Student: The target is a PqqD family protein from Pseudomonas: MPHLAANSHVIRSPELIATEMDGDIVMMHVRSGQYFGISGVGPRLWALLERPMTIEQMTNTIVSEYKVDEQTCRGDILIFVQALLDQGAAQII

The starting binder is a nanobody: DVQLVESGGGLVQPGGSLRLSCAASGFTFSRYNMGWFRQAPGKEREFIGAISSDGSKTYYAVSEKGRFTISRDNSKNTLYLQMNSLRPEDTAVYYCAAIPAGFRVDIENNYPYWGQGTLVTVSS

The predicted pose of the binder on its target:
Amino acid sequence: MPHLAANSHVIRSPELIATEMDGDIVMMHVRSGQYFGISGVGPRLWALLERPMTIEQMTNTIVSEYKVDEQTCRGDILIFVQALLDQGAAQII
Amino acid sequence: DVQLVESGGGLVQPGGSLRLSCAASGFTFSRYNMGWFRQAPGKEREFIGAISSDGSKTYYAVSEKGRFTISRDNSKNTLYLQMNSLRPEDTAVYYCAAIPAGFRVDIENNYPYWGQGTLVTVSS
């Protein structure tokens, strides 16, 4: 499993095809054909990962845009990004 | 280690009710959305419904309209499925599963963590 450190930069994997469906994003790995779907805050986080991002940068962006507690937000973002890494939808650079 | 353990399955007559529980450990239960799936003999596993991490939103498959209620108790790390007006076609192994926030709850492949399942048999 990829290890996510405090200063790790994460970006979308280039191995995905993604399409928007009524505010959700459905993604497919080009090689495996596996499907994934994201909704809620997920699409916004996915958009941020178009360029390299740290958990802190993502957290700062989300708390500036949403009325949420920073520590709760950071925890949720960390879990979400780790899940993307585990699925191969994102990568550490 | 993440564990999800379903319980409450068994034999029930048509028209009866049953409440399933799913005990969770090894992760921060209150940060995960939770889902229920089932697999009938000879069929693919199907989504029943899901509940958000704080319990504020529920999602149900169209086919389960009105008969099933999903709830959770974050203080007990437990997910519930209340099934009413049971029919023979509800006979299946029922699974709970956990998924991080931000993912679509109705896609089986999004769920990293699964229980072992509990058998529900609806028969006279």

Where do they meet?

Tutor: The site combines target strand residues, including D24, F36, G37 and I38, the loop residue S39, and a helical face bearing D76, I79, F80, A83 and L84. The nanobody reaches it with CDR1 and CDR3. Numbering is sequential along each chain, with no antibody scheme. All structures and binding effects here are computed, not measured.

Student: Binder R104 lies against target D24, G37 and I38, with a salt bridge to D24 and a backbone-to-backbone hydrogen bond to G37. What does R104Y do?

Tutor: Predicted binding is greatly reduced, and no reliable pose emerges. Tyrosine has no positive charge to offer D24, which may be why.

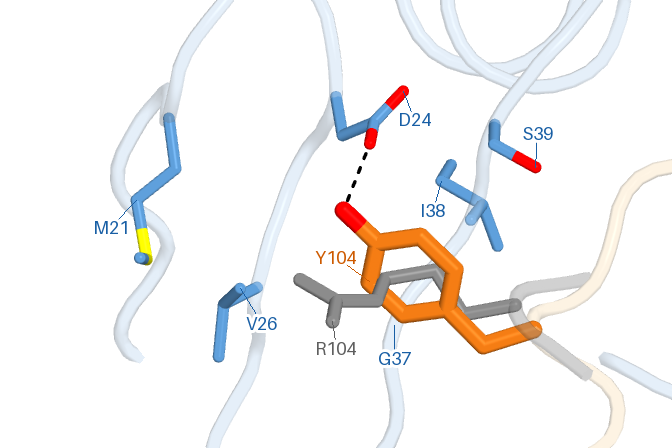
R104Y is shown near target D24, G37 and I38, with the old side chain gray, the new one orange and target residues blue. In every panel, a dashed line is a polar contact in that particular model; some don't hold up in repeat predictions, and the text doesn't count them.

Student: Binder Y32 touches target I79, while binder N110 meets target F36 and hydrogen-bonds to the G37 backbone. What about Y32I+N110Y?

Tutor: Predicted affinity decreases sharply. The binder's placement becomes uncertain. Tyrosine may crowd the target strand, but either mutation could be responsible.

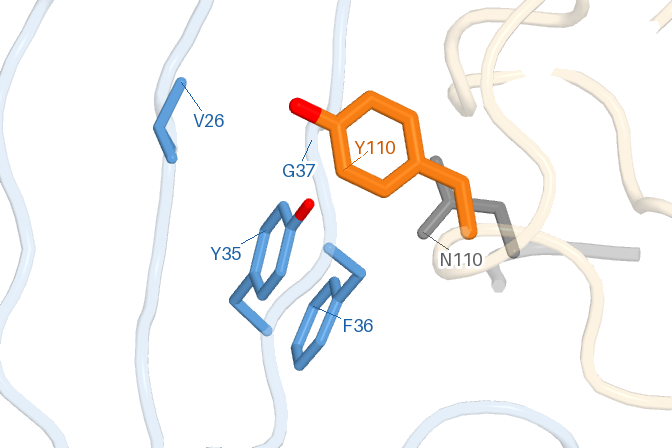
N110Y is shown with target Y35, F36 and G37.

Student: Binder A101 only grazes target F80. How does A101M fare?

Tutor: Predicted binding is essentially unchanged, so the mutation is not kept. Methionine reaches target D76, but a nonpolar side chain probably gains little against a carboxylate.

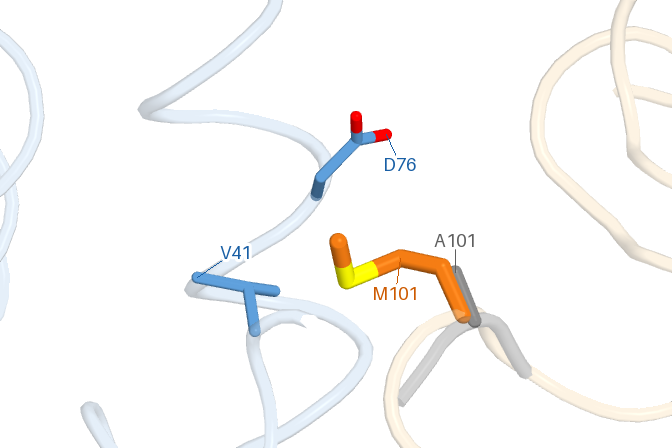
A101M appears beside target V41 and D76.

Student: Binder F103 nestles among target I38, F80, A83 and L84. And F103K?

Tutor: It is predicted to impair binding severely, leaving no dependable pose. Placing a charge among those hydrophobic side chains is probably costly.

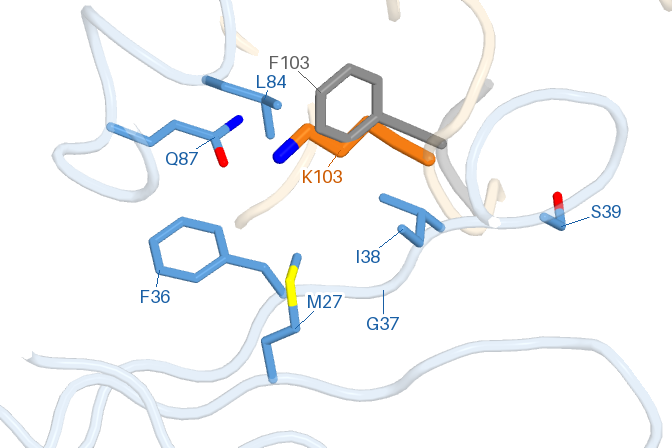
F103K is laid onto the earlier design's pose, with target F36, I38 and L84.

Student: Binder N109 brushes target Y35, and its neighbour N110 contacts target F36 and G37. What comes of N109G+N110S?

Tutor: Predicted binding is improved, and this candidate becomes the template, the design that later mutations build on. S110 keeps the hydrogen bond to G37 but gives up F36, while G109 skims target Y35, F36 and Q87. Binder F103 now reaches F36, and R104 adds target S39. Smaller residues may let the loop settle closer, though neither mutation can be credited alone.

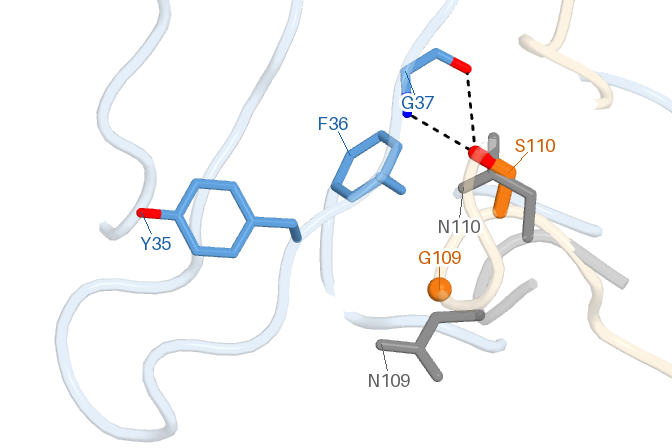
N109G+N110S is shown with target Y35, F36 and G37.

Student: Binder R31 forms a salt bridge with target D76, hydrogen-bonds to the T72 backbone and rests on G75 and I79. Binder R104 still pairs with target D24. What about R31N+R104H?

Tutor: This candidate badly underperforms the template in silico and cannot be placed with confidence. Removing both arginines plausibly costs both salt bridges, but their shares cannot be separated.

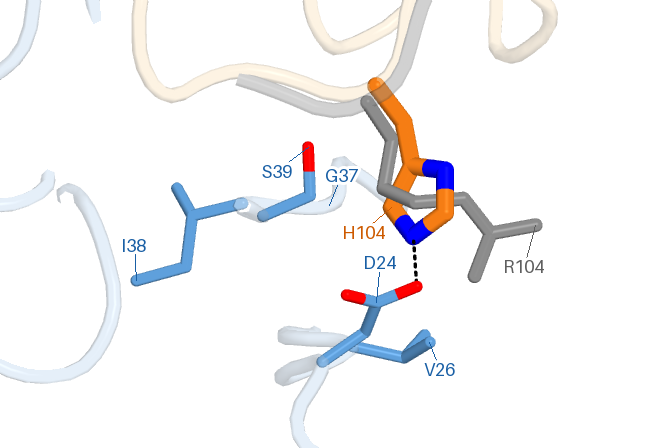
R104H appears with target D24, G37, I38 and S39.

Student: What if R104W alone replaces the arginine lying along target D24, G37, I38 and S39?

Tutor: Predicted affinity decreases steeply, with no trustworthy pose. The bulky, neutral indole seems a poor substitute for a flexible, charged chain.

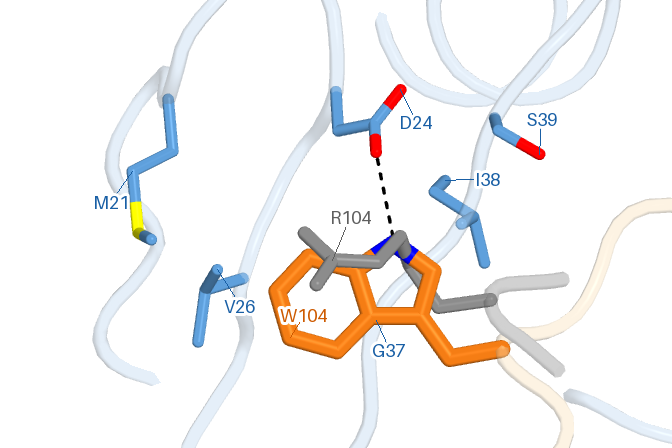
R104W is shown among target M21, D24, V26 and I38.

Student: And R104Y, against those same target residues, now that the template carries N109G+N110S?

Tutor: Again it is predicted to weaken binding greatly, and the pose is unresolved. The altered loop apparently does not compensate for losing arginine.

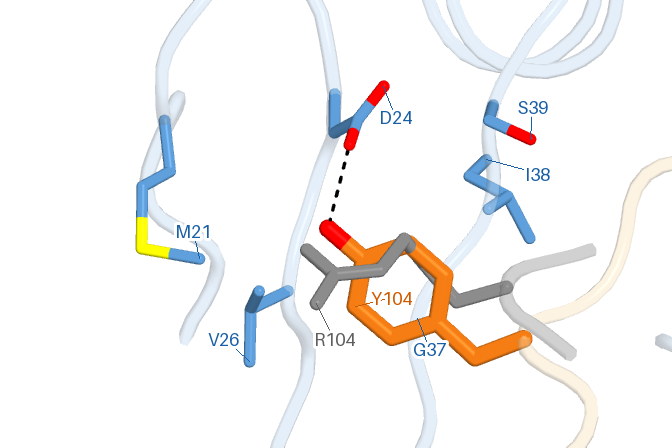
R104Y appears near target D24, G37, I38 and S39.

Student: Back at binder A101, with its faint touch on target F80, what does A101V do?

Tutor: Predicted affinity increases, and V101 joins the template. Valine still only grazes F80, so the contacts don't explain the gain. Its branching next to the backbone might restrain the loop in a way that alanine and methionine do not.

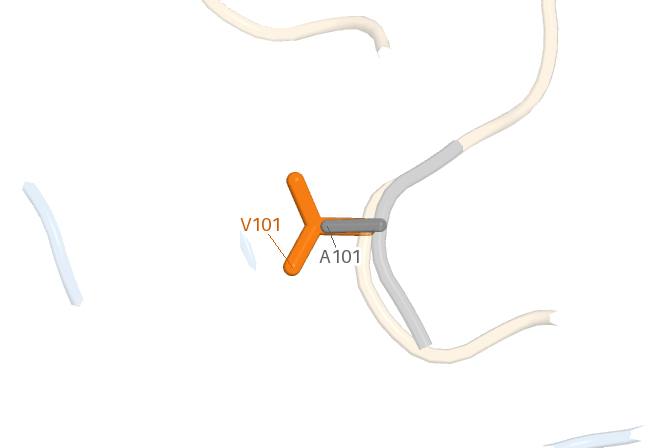
A101V is shown with no target residue close enough to draw.

Student: In this template, binder R104 contacts target D24, G37 and I38. How about R104V?

Tutor: Predicted binding is reduced, so arginine stays. Valine still touches those residues and preserves the backbone hydrogen bond to G37, but the salt bridge is gone. That suggests the charge itself contributes.

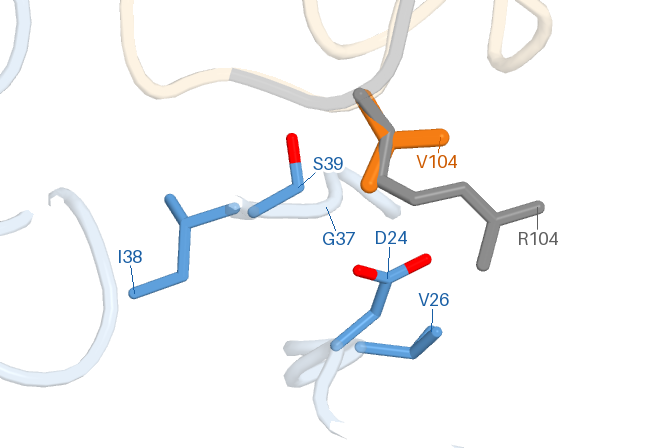
R104V is shown with target D24, G37 and I38.

Student: Binder I107 leans on target F36. What if it changes along with the arginine facing target D24, in R104N+I107T?

Tutor: The pair is predicted to impair binding heavily. N104 retains only its contact and backbone bond with G37, while T107 leaves F36 and just brushes target Y35 and G37. Lost charge pairing and lost hydrophobic contact may both matter.

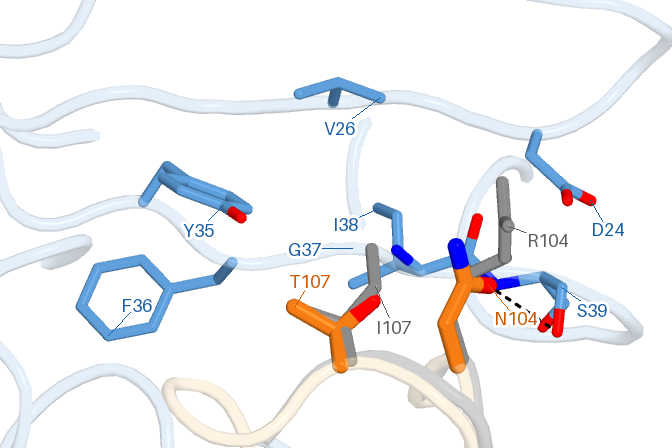
R104N+I107T appears with target D24, Y35, F36 and G37.

Student: Binder S56, in CDR2, has no consistent contact with the target. What follows from S56G?

Tutor: Predicted binding is about the same, and the template keeps serine. Glycine makes no lasting contact either, as fits a position outside the interface.

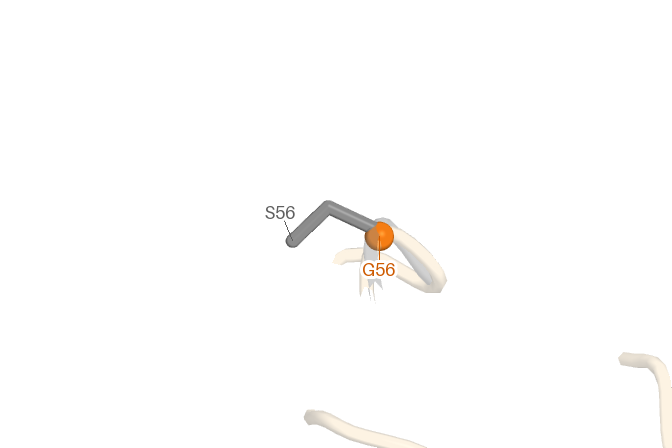
S56G is shown with no target residue within drawing range.

Student: The backbone of binder G102 hydrogen-bonds to that of target S39. What about G102R?

Tutor: Predicted affinity decreases drastically, and no convincing pose remains. The close backbone approach may need glycine's small size or its unusual freedom to bend.

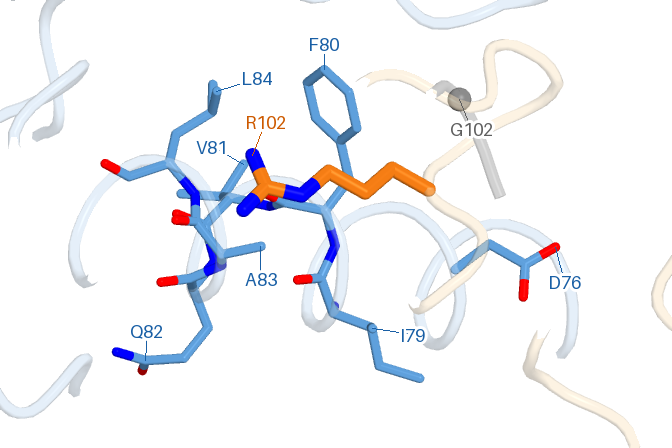
G102R is laid onto the earlier design's pose, with target I79, F80 and A83.

Student: Binder P112 has no regular partner on the target. How does P112S do?

Tutor: It outperforms the template in silico and is carried forward. Serine makes only a glancing contact with target A83, hardly enough to explain this. Removing proline's constraint may help CDR3 sit more comfortably.

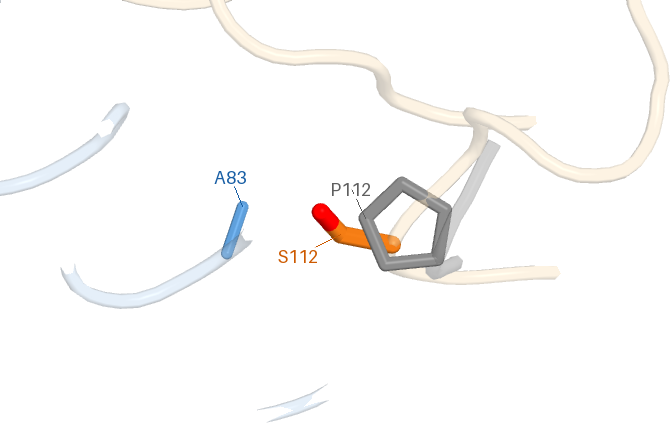
P112S appears beside target A83.

Student: Binder P100 rests on target I79, and binder F103 on target F36, I38, F80, A83 and L84. What does P100V+F103Y give?

Tutor: Predicted binding is strongly reduced, with no well-defined pose. The added hydroxyl may be unwelcome in that nonpolar patch, or losing proline may reshape the loop. This candidate cannot distinguish the two.

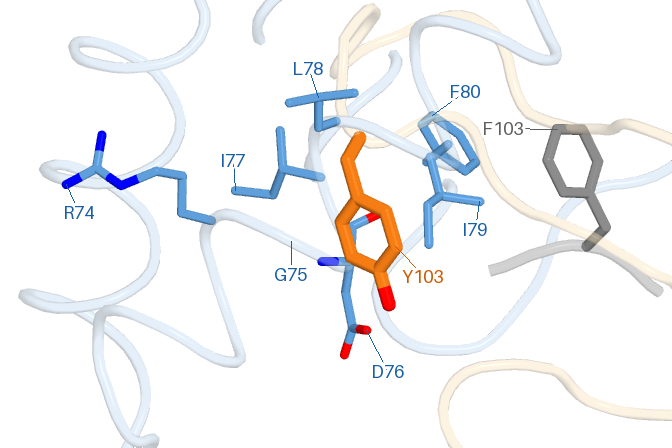
F103Y is laid onto the earlier design's pose, with target D76, I79 and F80.

Student: Binder I99 makes no sustained contact with the target. And I99V?

Tutor: It is predicted to strengthen binding, so V99 enters the template. Valine has no stable target contact either, but binder R104 regains a contact with target S39 that has lapsed along the way. An indirect adjustment of the loop is plausible.

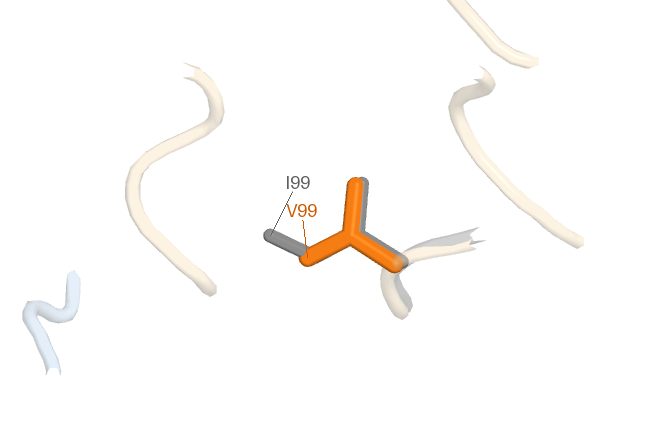
I99V is shown with no target residue near enough to include.

Student: Binder S110 hydrogen-bonds to the backbone of target G37. What happens with S110F?

Tutor: Predicted affinity decreases substantially. The ring touches target M27, F36, A83, L84, Q87 and A89, but the bond to G37 disappears. Binder F103 also loses target F36, while gaining a backbone hydrogen bond to S39. The new ring may compete with F103 for the same patch, so broader contact need not mean a better fit.

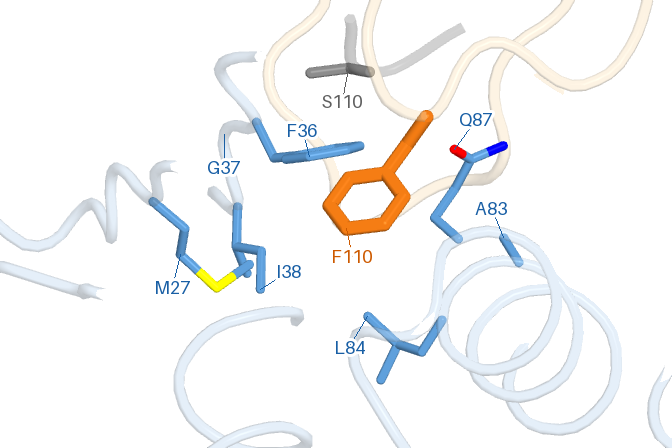
S110F appears among target M27, F36, A83, L84 and Q87.

Student: Which design is best overall?

Tutor: The template carrying I99V+A101V+N109G+S110 in place of N110, together with P112S, far outperforms the starting nanobody in silico, and its interface is predicted with confidence.

Its sequence is: DVQLVESGGGLVQPGGSLRLSCAASGFTFSRYNMGWFRQAPGKEREFIGAISSDGSKTYYAVSEKGRFTISRDNSKNTLYLQMNSLRPEDTAVYYCAAVPVGFRVDIEGSYSYWGQGTLVTVSS

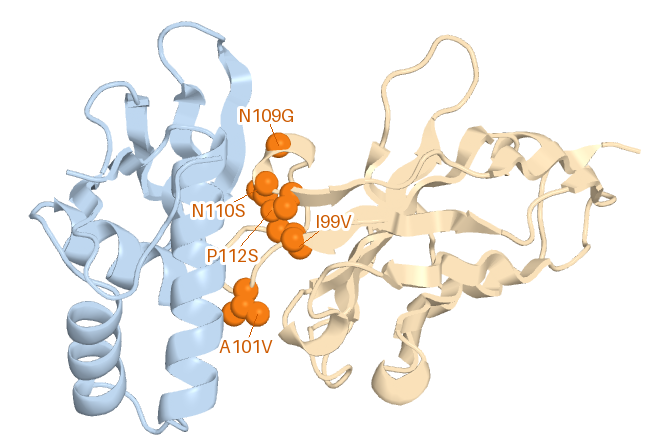
The whole final complex is shown with the target pale blue, the binder pale orange and side chains that differ from the start as orange spheres.

Student: What does this target want from a binder?

Tutor: The predictions favor a CDR3 built around G102, F103 and R104. Glycine pairs its backbone with target S39, phenylalanine covers the hydrophobic patch of target F36, I38, F80, A83 and L84, and arginine combines a salt bridge to target D24 with a backbone bond to G37. Binder position 110 appears to suit a small polar side chain that also hydrogen-bonds to G37.

Around that core, binder R31 pairs with target D76, binder Y32 and P100 cover target I79, and binder I107 lies on target Y35 and F36. These binder residues change only in paired mutations, so their individual importance is less certain.

The predicted gains come from modest changes around the core: valines at binder positions 99 and 101, glycine and serine together at 109 and 110, and serine at 112. The predictions argue against a large residue at 102, a charge at 103, an aromatic ring at 110, and giving up the arginine at 104.